A tryptophan on one of the target's helices offers a binder both a broad aromatic face and a ring NH that can donate a hydrogen bond. The target is an RNA polymerase sigma-70 ECF-like HTH domain-containing protein from Pelotomaculum, and the binder is a 63-residue minibinder.

Target sequence: MAEVQGSLKASLWERDPVMASQTPISSRMVDWFLYNLPMLKEKVEESVPGATCMVTVVWARTNNTESKIERYAIKRAAVQSLIDVIEKGIKSLHPDQRKIYRLKYRRGFARSDIKKRLYLSSRTIDRRLAEIREALALYLQGVPESDMNEFWRILGND

Starting binder: MYSREKAKKVSRLLQRALWYGEVTEEMREEMEEAIEKLRKSSSENSILLRILRSAYYFVFGDD

A model of the two together, with the target as the first chain:
């Protein structure tokens, strides 16, 4: 059967820079999202100063124009939408994978501690971590580019 | 003073670092500058500052 030979090494540094943006989401970036999910949730909470108070202000002050509350809601929705995608990915995990997710990303346990708690081999833990990262990468790649762009735009706001 | 322009610059830095995986000395210097400016203009526990530092470590951290 024919084998593919001499595949062009498009990732070689001698050519156009590796276009990481053209490749699937890296495992490292998935790790960042999984580790920082609580900070993303805090970001959402920071963006809503007080729903009742903001609604009152909007109702009283800005009936004729776009309200600050609506802009806060839009900004919150973009970050919340990404949080929801990540949580959906986590919920799609097999229970055994989800246990490893909690220990590694929420509790910050090292692999040796996870092995002791779950009575698993290093190979099994590494395999399940790869599966977790692949699942989350697929969910994140499924986010429309416009939603992802809005998320990045909002994430940089104070 | 945190302006709309500064917010756009920070958003672009985070996207370049985390989404596009850009690893250059230019990116490092830009992120370090953004972190320092934000540190001076916000509290030590600013969520945005923590996000920026976390992204910086994930891209440029030493092992």
């Amino acid at each position: 059967m024919a084998e593919v030979q001499g595949s062009l090494k498009a990732s070689l540094w001698e050519r156009d820079p590796v276009m990481a943006s053209q490749t699937p989401i890296s495992s490292r970036m998935v790790d960042w999202f999984l580790y920082n999910l609580p900070m993303l949730k805090e970001k959402v909470e920071e963006s809503v100063p007080g729903a009742t108070c903001m609604v009152t202000v909007v109702w009283a002050r800005t009936n004729n124009t776009e309200s600050k509350i609506e802009r806060y809601a839009i900004k919150r929705a973009a970050v919340q939408s990404l949080i929801d995608v990540i949580e959906k990915g986590i919920k799609s995990l097999h229970p055994d994978q989800r246990k490893i997710y909690r220990l590694k990303y929420r509790r910050g346990f090292a692999r040796s501690d996870i092995k002791k708690r779950l009575y698993l081999s290093s190979r099994t833990i590494d395999r399940r971590l790869a599966e977790i990262r692949e699942a989350l990468a697929l969910y994140l790649q499924g986010v429309p580019e416009s939603d992802m762009n809005e998320f990045w735009r909002i994430l940089g706001n104070d | 003073m945190y302006s709309r322009e500064k917010a756009k610059k920070v958003s672009r830095l985070l996207q370049r670092a985390l989404w596009y995986g850009e690893v250059t000395e230019e990116m490092r210097e830009e992120m370090e500058e953004a972190i320092e400016k934000l540190r001076k203009s916000s509290s030590e526990n600013s969520i945005l500052l923590r996000i920026l530092r976390s992204a910086y470590y994930f891209v440029f951290g030493d092992d």

All structures and effects on binding here are a model's predictions, not measurements. That tryptophan is the target's Trp32, and the binder meets the site mainly with its first and third helices. Mutations are always in the binder, and the starting design is our first running best.

## Variant 1

Glutamine in place of both Ile47 and Asp63 is predicted to weaken binding sharply. Ile47, on the third helix, lies against the target's Glu42, Lys43 and Glu46, while terminal Asp63 has no steady partner. Lost nonpolar packing may matter, but the variant has no reliable placement to inspect.

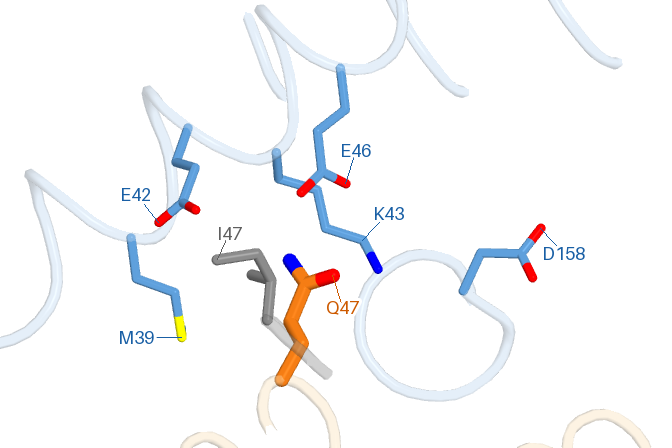
Glutamine in place of Ile47 near the target's Glu42, Lys43 and Glu46, with the old side chain gray, the new orange and target residues blue. These views use one predicted model apiece and draw its polar contacts as dashes; the description keeps to bonds found in a majority of the models.

## Variant 2

With valine in place of Ser11 and leucine in place of Ile47, predicted affinity falls steeply. Ser11, on the first helix, hydrogen-bonds to the target's backbone at Trp152, Arg153 and Gly156. Valine lacks the necessary hydroxyl, though either mutation could be responsible.

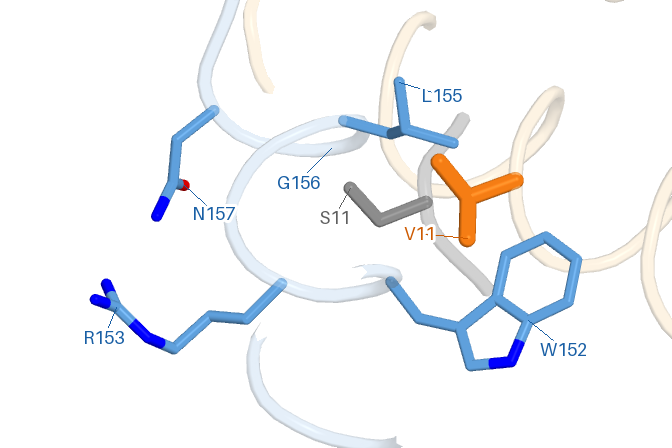
Valine in place of Ser11, near the target's Trp152, Arg153 and Gly156.

## Variant 3

Asparagine in place of Ile51, with tyrosine in place of Phe60, is predicted to be strongly deleterious. Ile51 sits among the target's Trp32, Met39 and Leu155, whereas Phe60 makes no lasting contact. A polar amide probably suits that hydrophobic patch poorly.

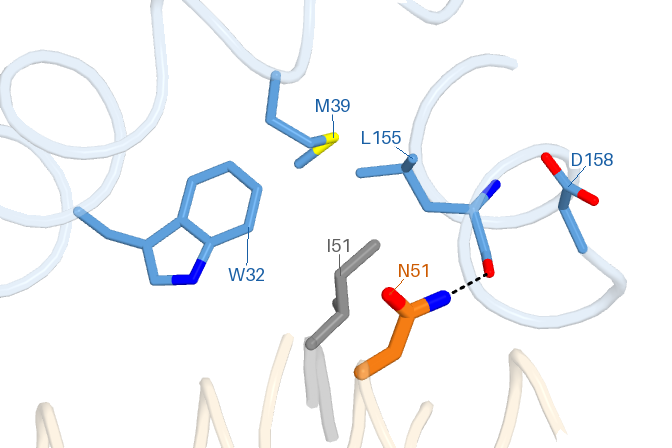
Asparagine in place of Ile51, near the target's Trp32, Met39 and Leu155.

## Variant 4

Isoleucine in place of Tyr2 and alanine in place of Trp19 are predicted to weaken binding greatly. Both are loop positions. Tyr2 hydrogen-bonds to the backbone of the target's Gly156, and Trp19 covers the target's Ile25, Met29, Met148 and Trp152. The pair gives up a hydroxyl and a large packing surface.

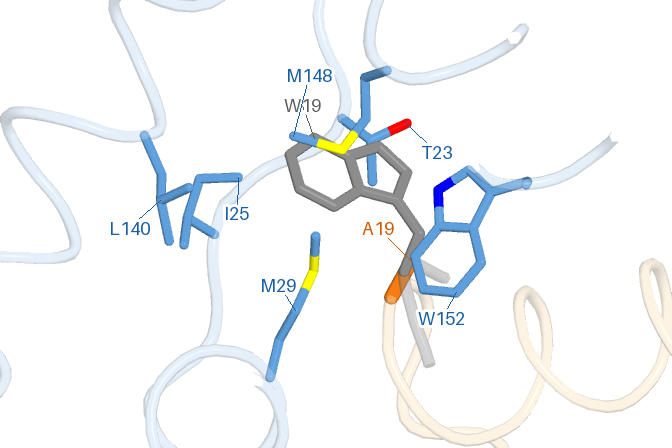
Alanine in place of Trp19, near the target's Ile25, Met29, Met148 and Trp152.

## Variant 5

Leucine in place of Gln15, isoleucine in place of Leu48 and methionine in place of Phe58 bring a large fall in predicted affinity. Gln15 touches the target's Trp152, and Leu48 its Gly156. Phe58 rests against the target's Asp31, Trp32 and Tyr35, where flexible methionine may be a poor substitute for a flat ring.

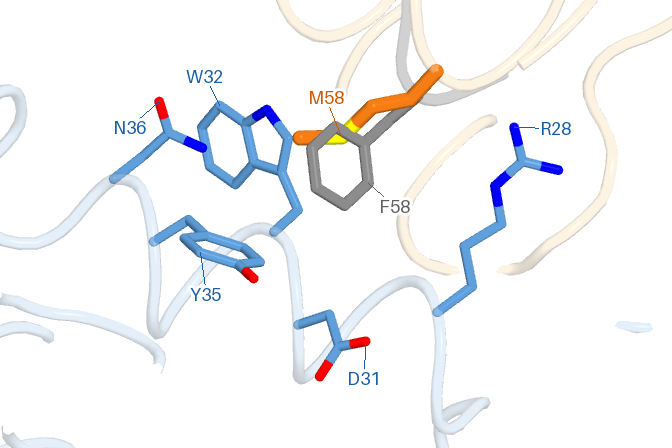
Methionine in place of Phe58, overlaid on the earlier pose beside the target's Asp31, Trp32 and Tyr35.

## Variant 6

Glutamate in place of both Gln15 and Trp19, plus histidine in place of Phe58, is predicted to be highly deleterious. The glutamates bring charge to positions that lie against the target's Trp152, and histidine offers a smaller, more polar ring. Any of these could explain why no convincing complex emerges.

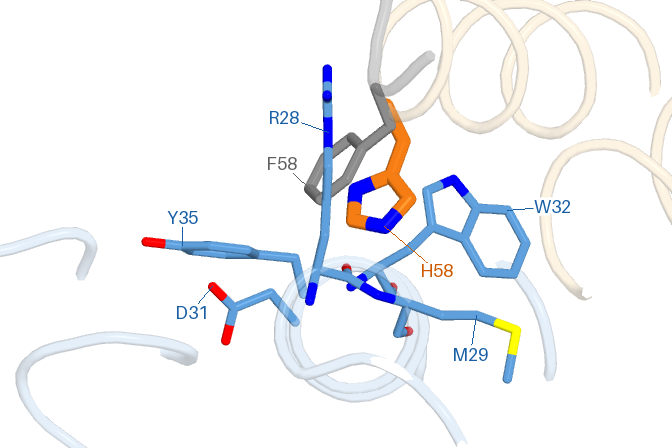
Histidine in place of Phe58, overlaid on the earlier pose near the target's Asp31, Trp32 and Tyr35.

## Variant 7

Predicted affinity falls far with phenylalanine in place of Ser11 and glutamine in place of Ala55. Ser11 sits close to the target's backbone, and Ala55 just grazes its Trp32. Both replacements are larger, so crowding is plausible. The starting design remains the running best.

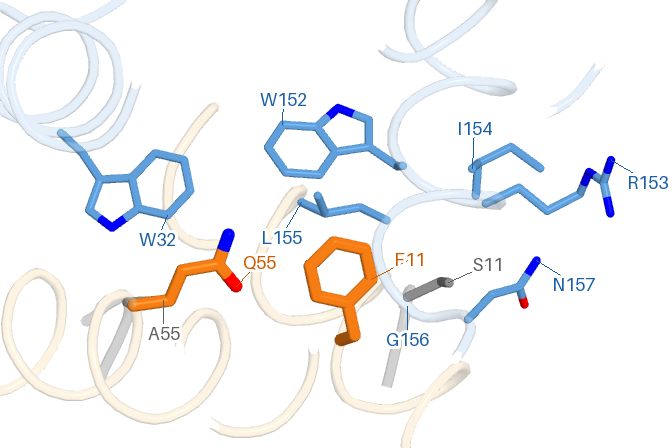
Phenylalanine in place of Ser11 and glutamine in place of Ala55, overlaid on the earlier pose near the target's Trp32, Trp152 and Gly156.

## Variant 8

Serine in place of Ala7, isoleucine in place of Ser54 and aspartate in place of Val59 are predicted to weaken binding severely. Ala7 touches the target's Asn157, and Val59 brushes its Arg28. Ser54 hydrogen-bonds to the target's Trp32 and Asn36, which isoleucine's side chain cannot do, making it a likely contributor.

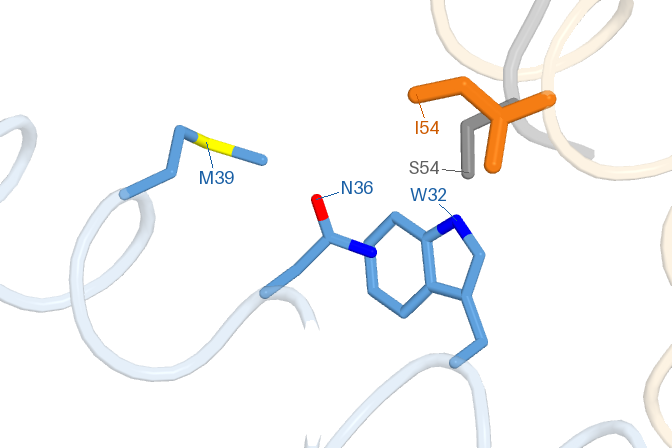
Isoleucine in place of Ser54, near the target's Trp32, Asn36 and Met39.

## Variant 9

Serine in place of Tyr20, histidine in place of Ile47 and leucine in place of Ile51 are together predicted to be neutral. The binder shifts. Leu51 keeps isoleucine's hydrophobic partners, reaches the target's Asn36 and adds a backbone hydrogen bond to its Trp32. His47 moves to the target's Met39, and Ser20 skims its Arg28. Tyr2 loses its contacts, so gains and losses may cancel. These mutations are not kept.

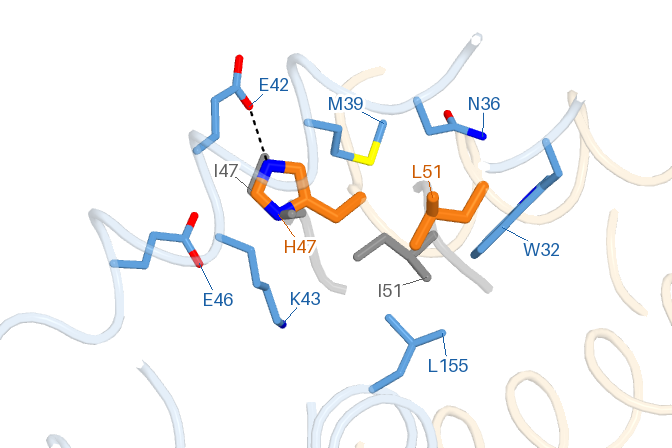
Leucine in place of Ile51 and histidine in place of Ile47, near the target's Trp32, Asn36, Met39 and Lys43.

## Variant 10

Valine in place of Ser11, glutamine in place of Ile47 and leucine in place of Ile51 are predicted to strengthen binding. In a shifted pose, Val11 trades serine's hydrogen bonds for packing against the target's Trp152, Leu155 and Gly156. Gln47 lies on the target's Met39 and hydrogen-bonds to its Lys43. Leu51 makes the contacts seen in variant 9, and the binder's Leu14 now reaches the target's Trp32.

Val11 and Gln47 each appeared earlier in strongly deleterious pairs, so their value probably depends on context, perhaps on the shift seen in both Leu51 variants. All three mutations enter the new running best.

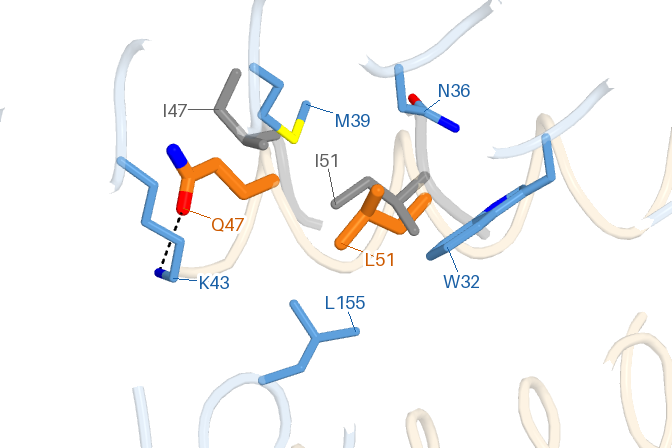
Leucine in place of Ile51 and glutamine in place of Ile47 near the target's Trp32, Met39 and Lys43, with the old binder overlaid on the new pose.

## Variant 11

Glutamate in place of Arg12 and proline in place of Leu18 are predicted to be very deleterious. Arg12 has no steady partner, but Leu18 nestles against the target's Arg28, Met29 and Trp32. Proline would shrink that contact and could distort the end of the first helix.

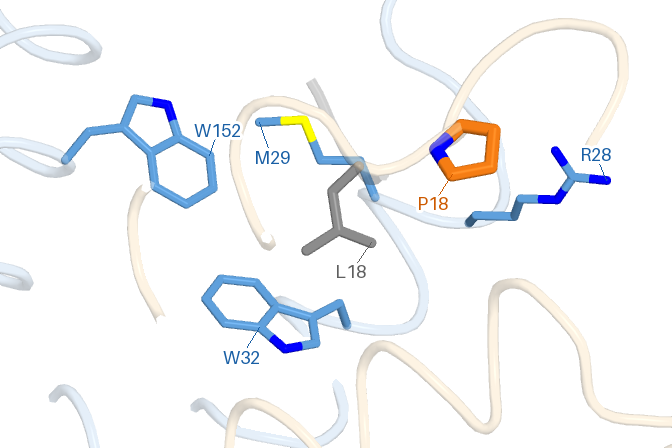
Proline in place of Leu18, overlaid on the earlier pose near the target's Arg28, Met29 and Trp32.

## Variant 12

With glutamine in place of Arg16 and lysine in place of Leu18, predicted affinity drops sharply. Arg16 makes no consistent contact. Lysine brings a positive charge into leucine's largely nonpolar niche beside the target's Arg28, probably a poor match.

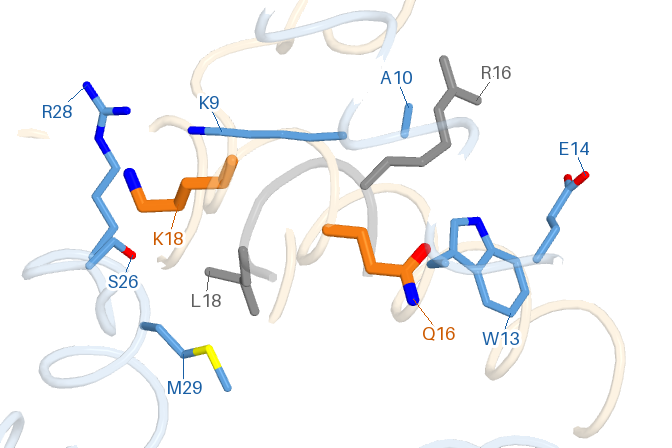
Lysine in place of Leu18 and glutamine in place of Arg16, overlaid on the earlier pose with the target's Ser26, Arg28 and Met29.

## Variant 13

Tryptophan in place of Leu14, with phenylalanine in place of both Leu18 and Tyr20, is predicted to weaken binding drastically. Both leucines touch the target's Trp32, while Tyr20 has no stable partner. The larger rings may not fit, suggesting that shape matters here as well as hydrophobicity.

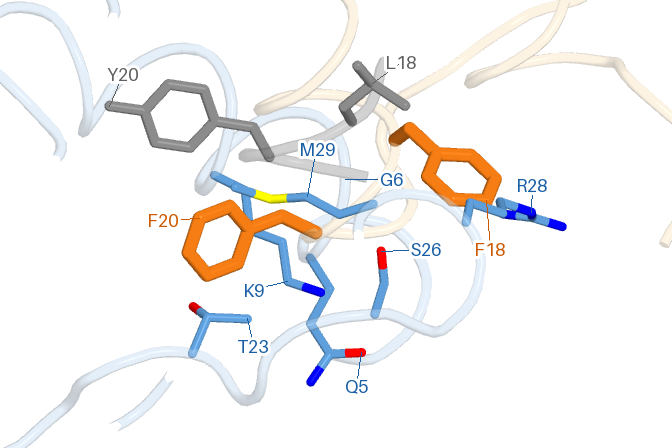
Phenylalanine in place of Leu18 and Tyr20, overlaid on the earlier pose near the target's Ser26, Arg28 and Met29.

## Variant 14

Alanine in place of Val11, lysine in place of Arg12 and serine in place of Ala55 cause a steep fall in predicted affinity. Arg12 and Ala55 have little or no target contact. Suspicion therefore falls on Ala11, which offers less surface to the target's Trp152 and Leu155.

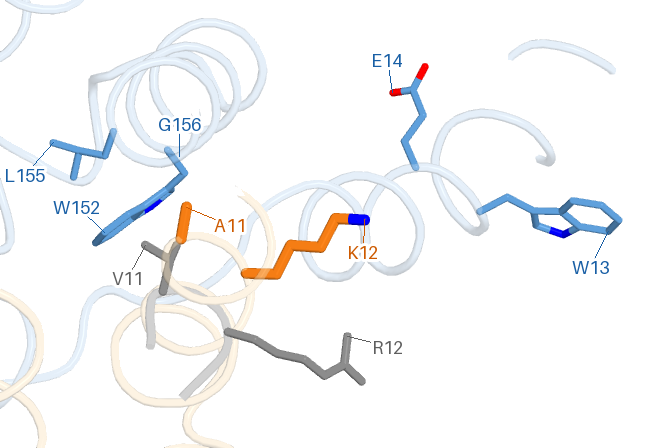
Alanine in place of Val11 and lysine in place of Arg12, with the target's Trp152, Leu155 and Gly156.

## Variant 15

Tryptophan in place of Leu51, tyrosine in place of Ser54 and histidine in place of Phe58 are predicted to be strongly deleterious. All three original residues meet the target's Trp32. Bulky rings at 51 and 54 probably crowd this face and disrupt the hydrogen bonding that serine provides.

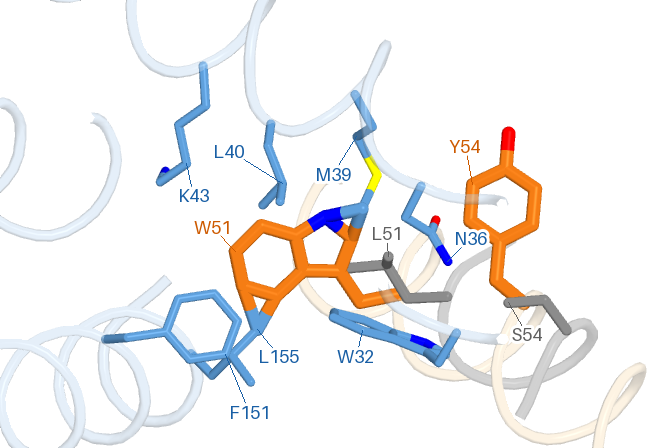
Tryptophan in place of Leu51 and tyrosine in place of Ser54, near the target's Trp32, Asn36 and Met39.

## Variant 16

Proline in place of both Ala7 and Tyr20 is predicted to be beneficial. Ala7 only grazes the target's Gly156, whereas Pro7 settles against Gly156 and Asp158. In the loop, Pro20 meets the target's Ser26, where tyrosine had no steady contact.

The pose shifts again. The backbones of the binder's Ala17 and Leu18 gain hydrogen bonds to the target's Arg28 and Ser26, respectively, while Trp19 leaves the target's Ile25 and Met148. Proline's rigidity may favor this arrangement, though neither mutation is tested alone. Both are kept.

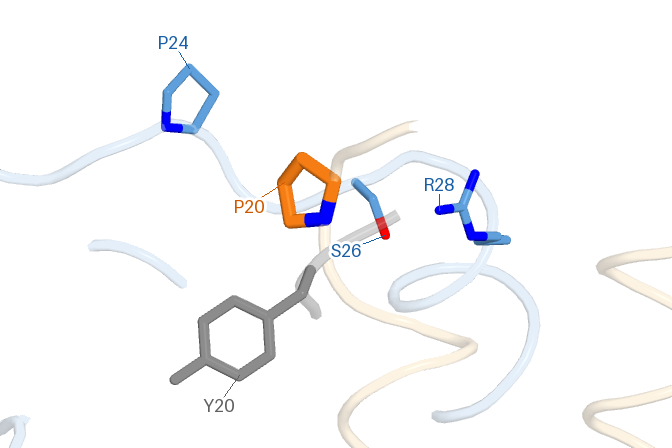
Proline in place of Tyr20 near the target's Pro24, Ser26 and Arg28, with the old binder overlaid on the new pose.

## What the target wants

Variant 16 is the best overall, with a confidently modelled interface and predicted binding far stronger than the starting design's. It carries Pro7, Val11, Pro20, Gln47 and Leu51.

Final binder: MYSREKPKKVVRLLQRALWPGEVTEEMREEMEEAIEKLRKSSSENSQLLRLLRSAYYFVFGDD

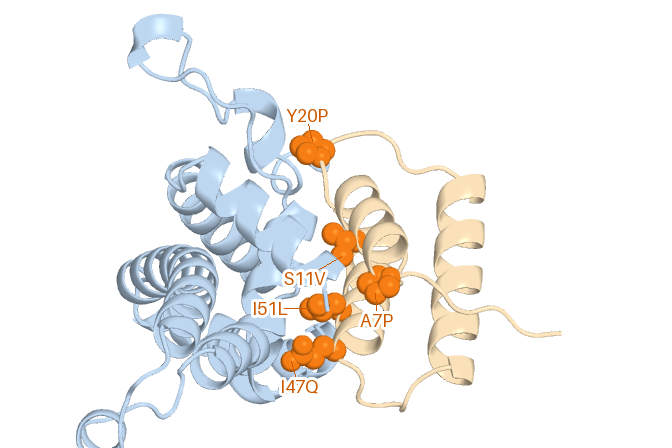
The final complex, with the target pale blue, the binder pale orange and side chains that differ from the start as orange spheres.

The predictions favor a close hydrophobic fit around the target's Trp32, supplied by the binder's Leu14, Leu18, Leu51 and Phe58, with small, polar Ser54 hydrogen-bonding to Trp32 and Asn36. They also favor compact, nonpolar Val11 against the target's Trp152 and Leu155, and an amide at 47 that reaches its Lys43. At the edges, prolines at 7 and 20 fit well, Trp19 covers the target's Met29, and the binder's backbone around that loop engages the target's Ser26 and Arg28.

The predictions disfavor large rings at binder positions 11, 14, 18, 51 and 54, charge at 18 or 19, proline at 18, a polar side chain at 51, and loss of the Trp19 or Phe58 rings. Every variant combines mutations, so these preferences are inferences and may change with the pose.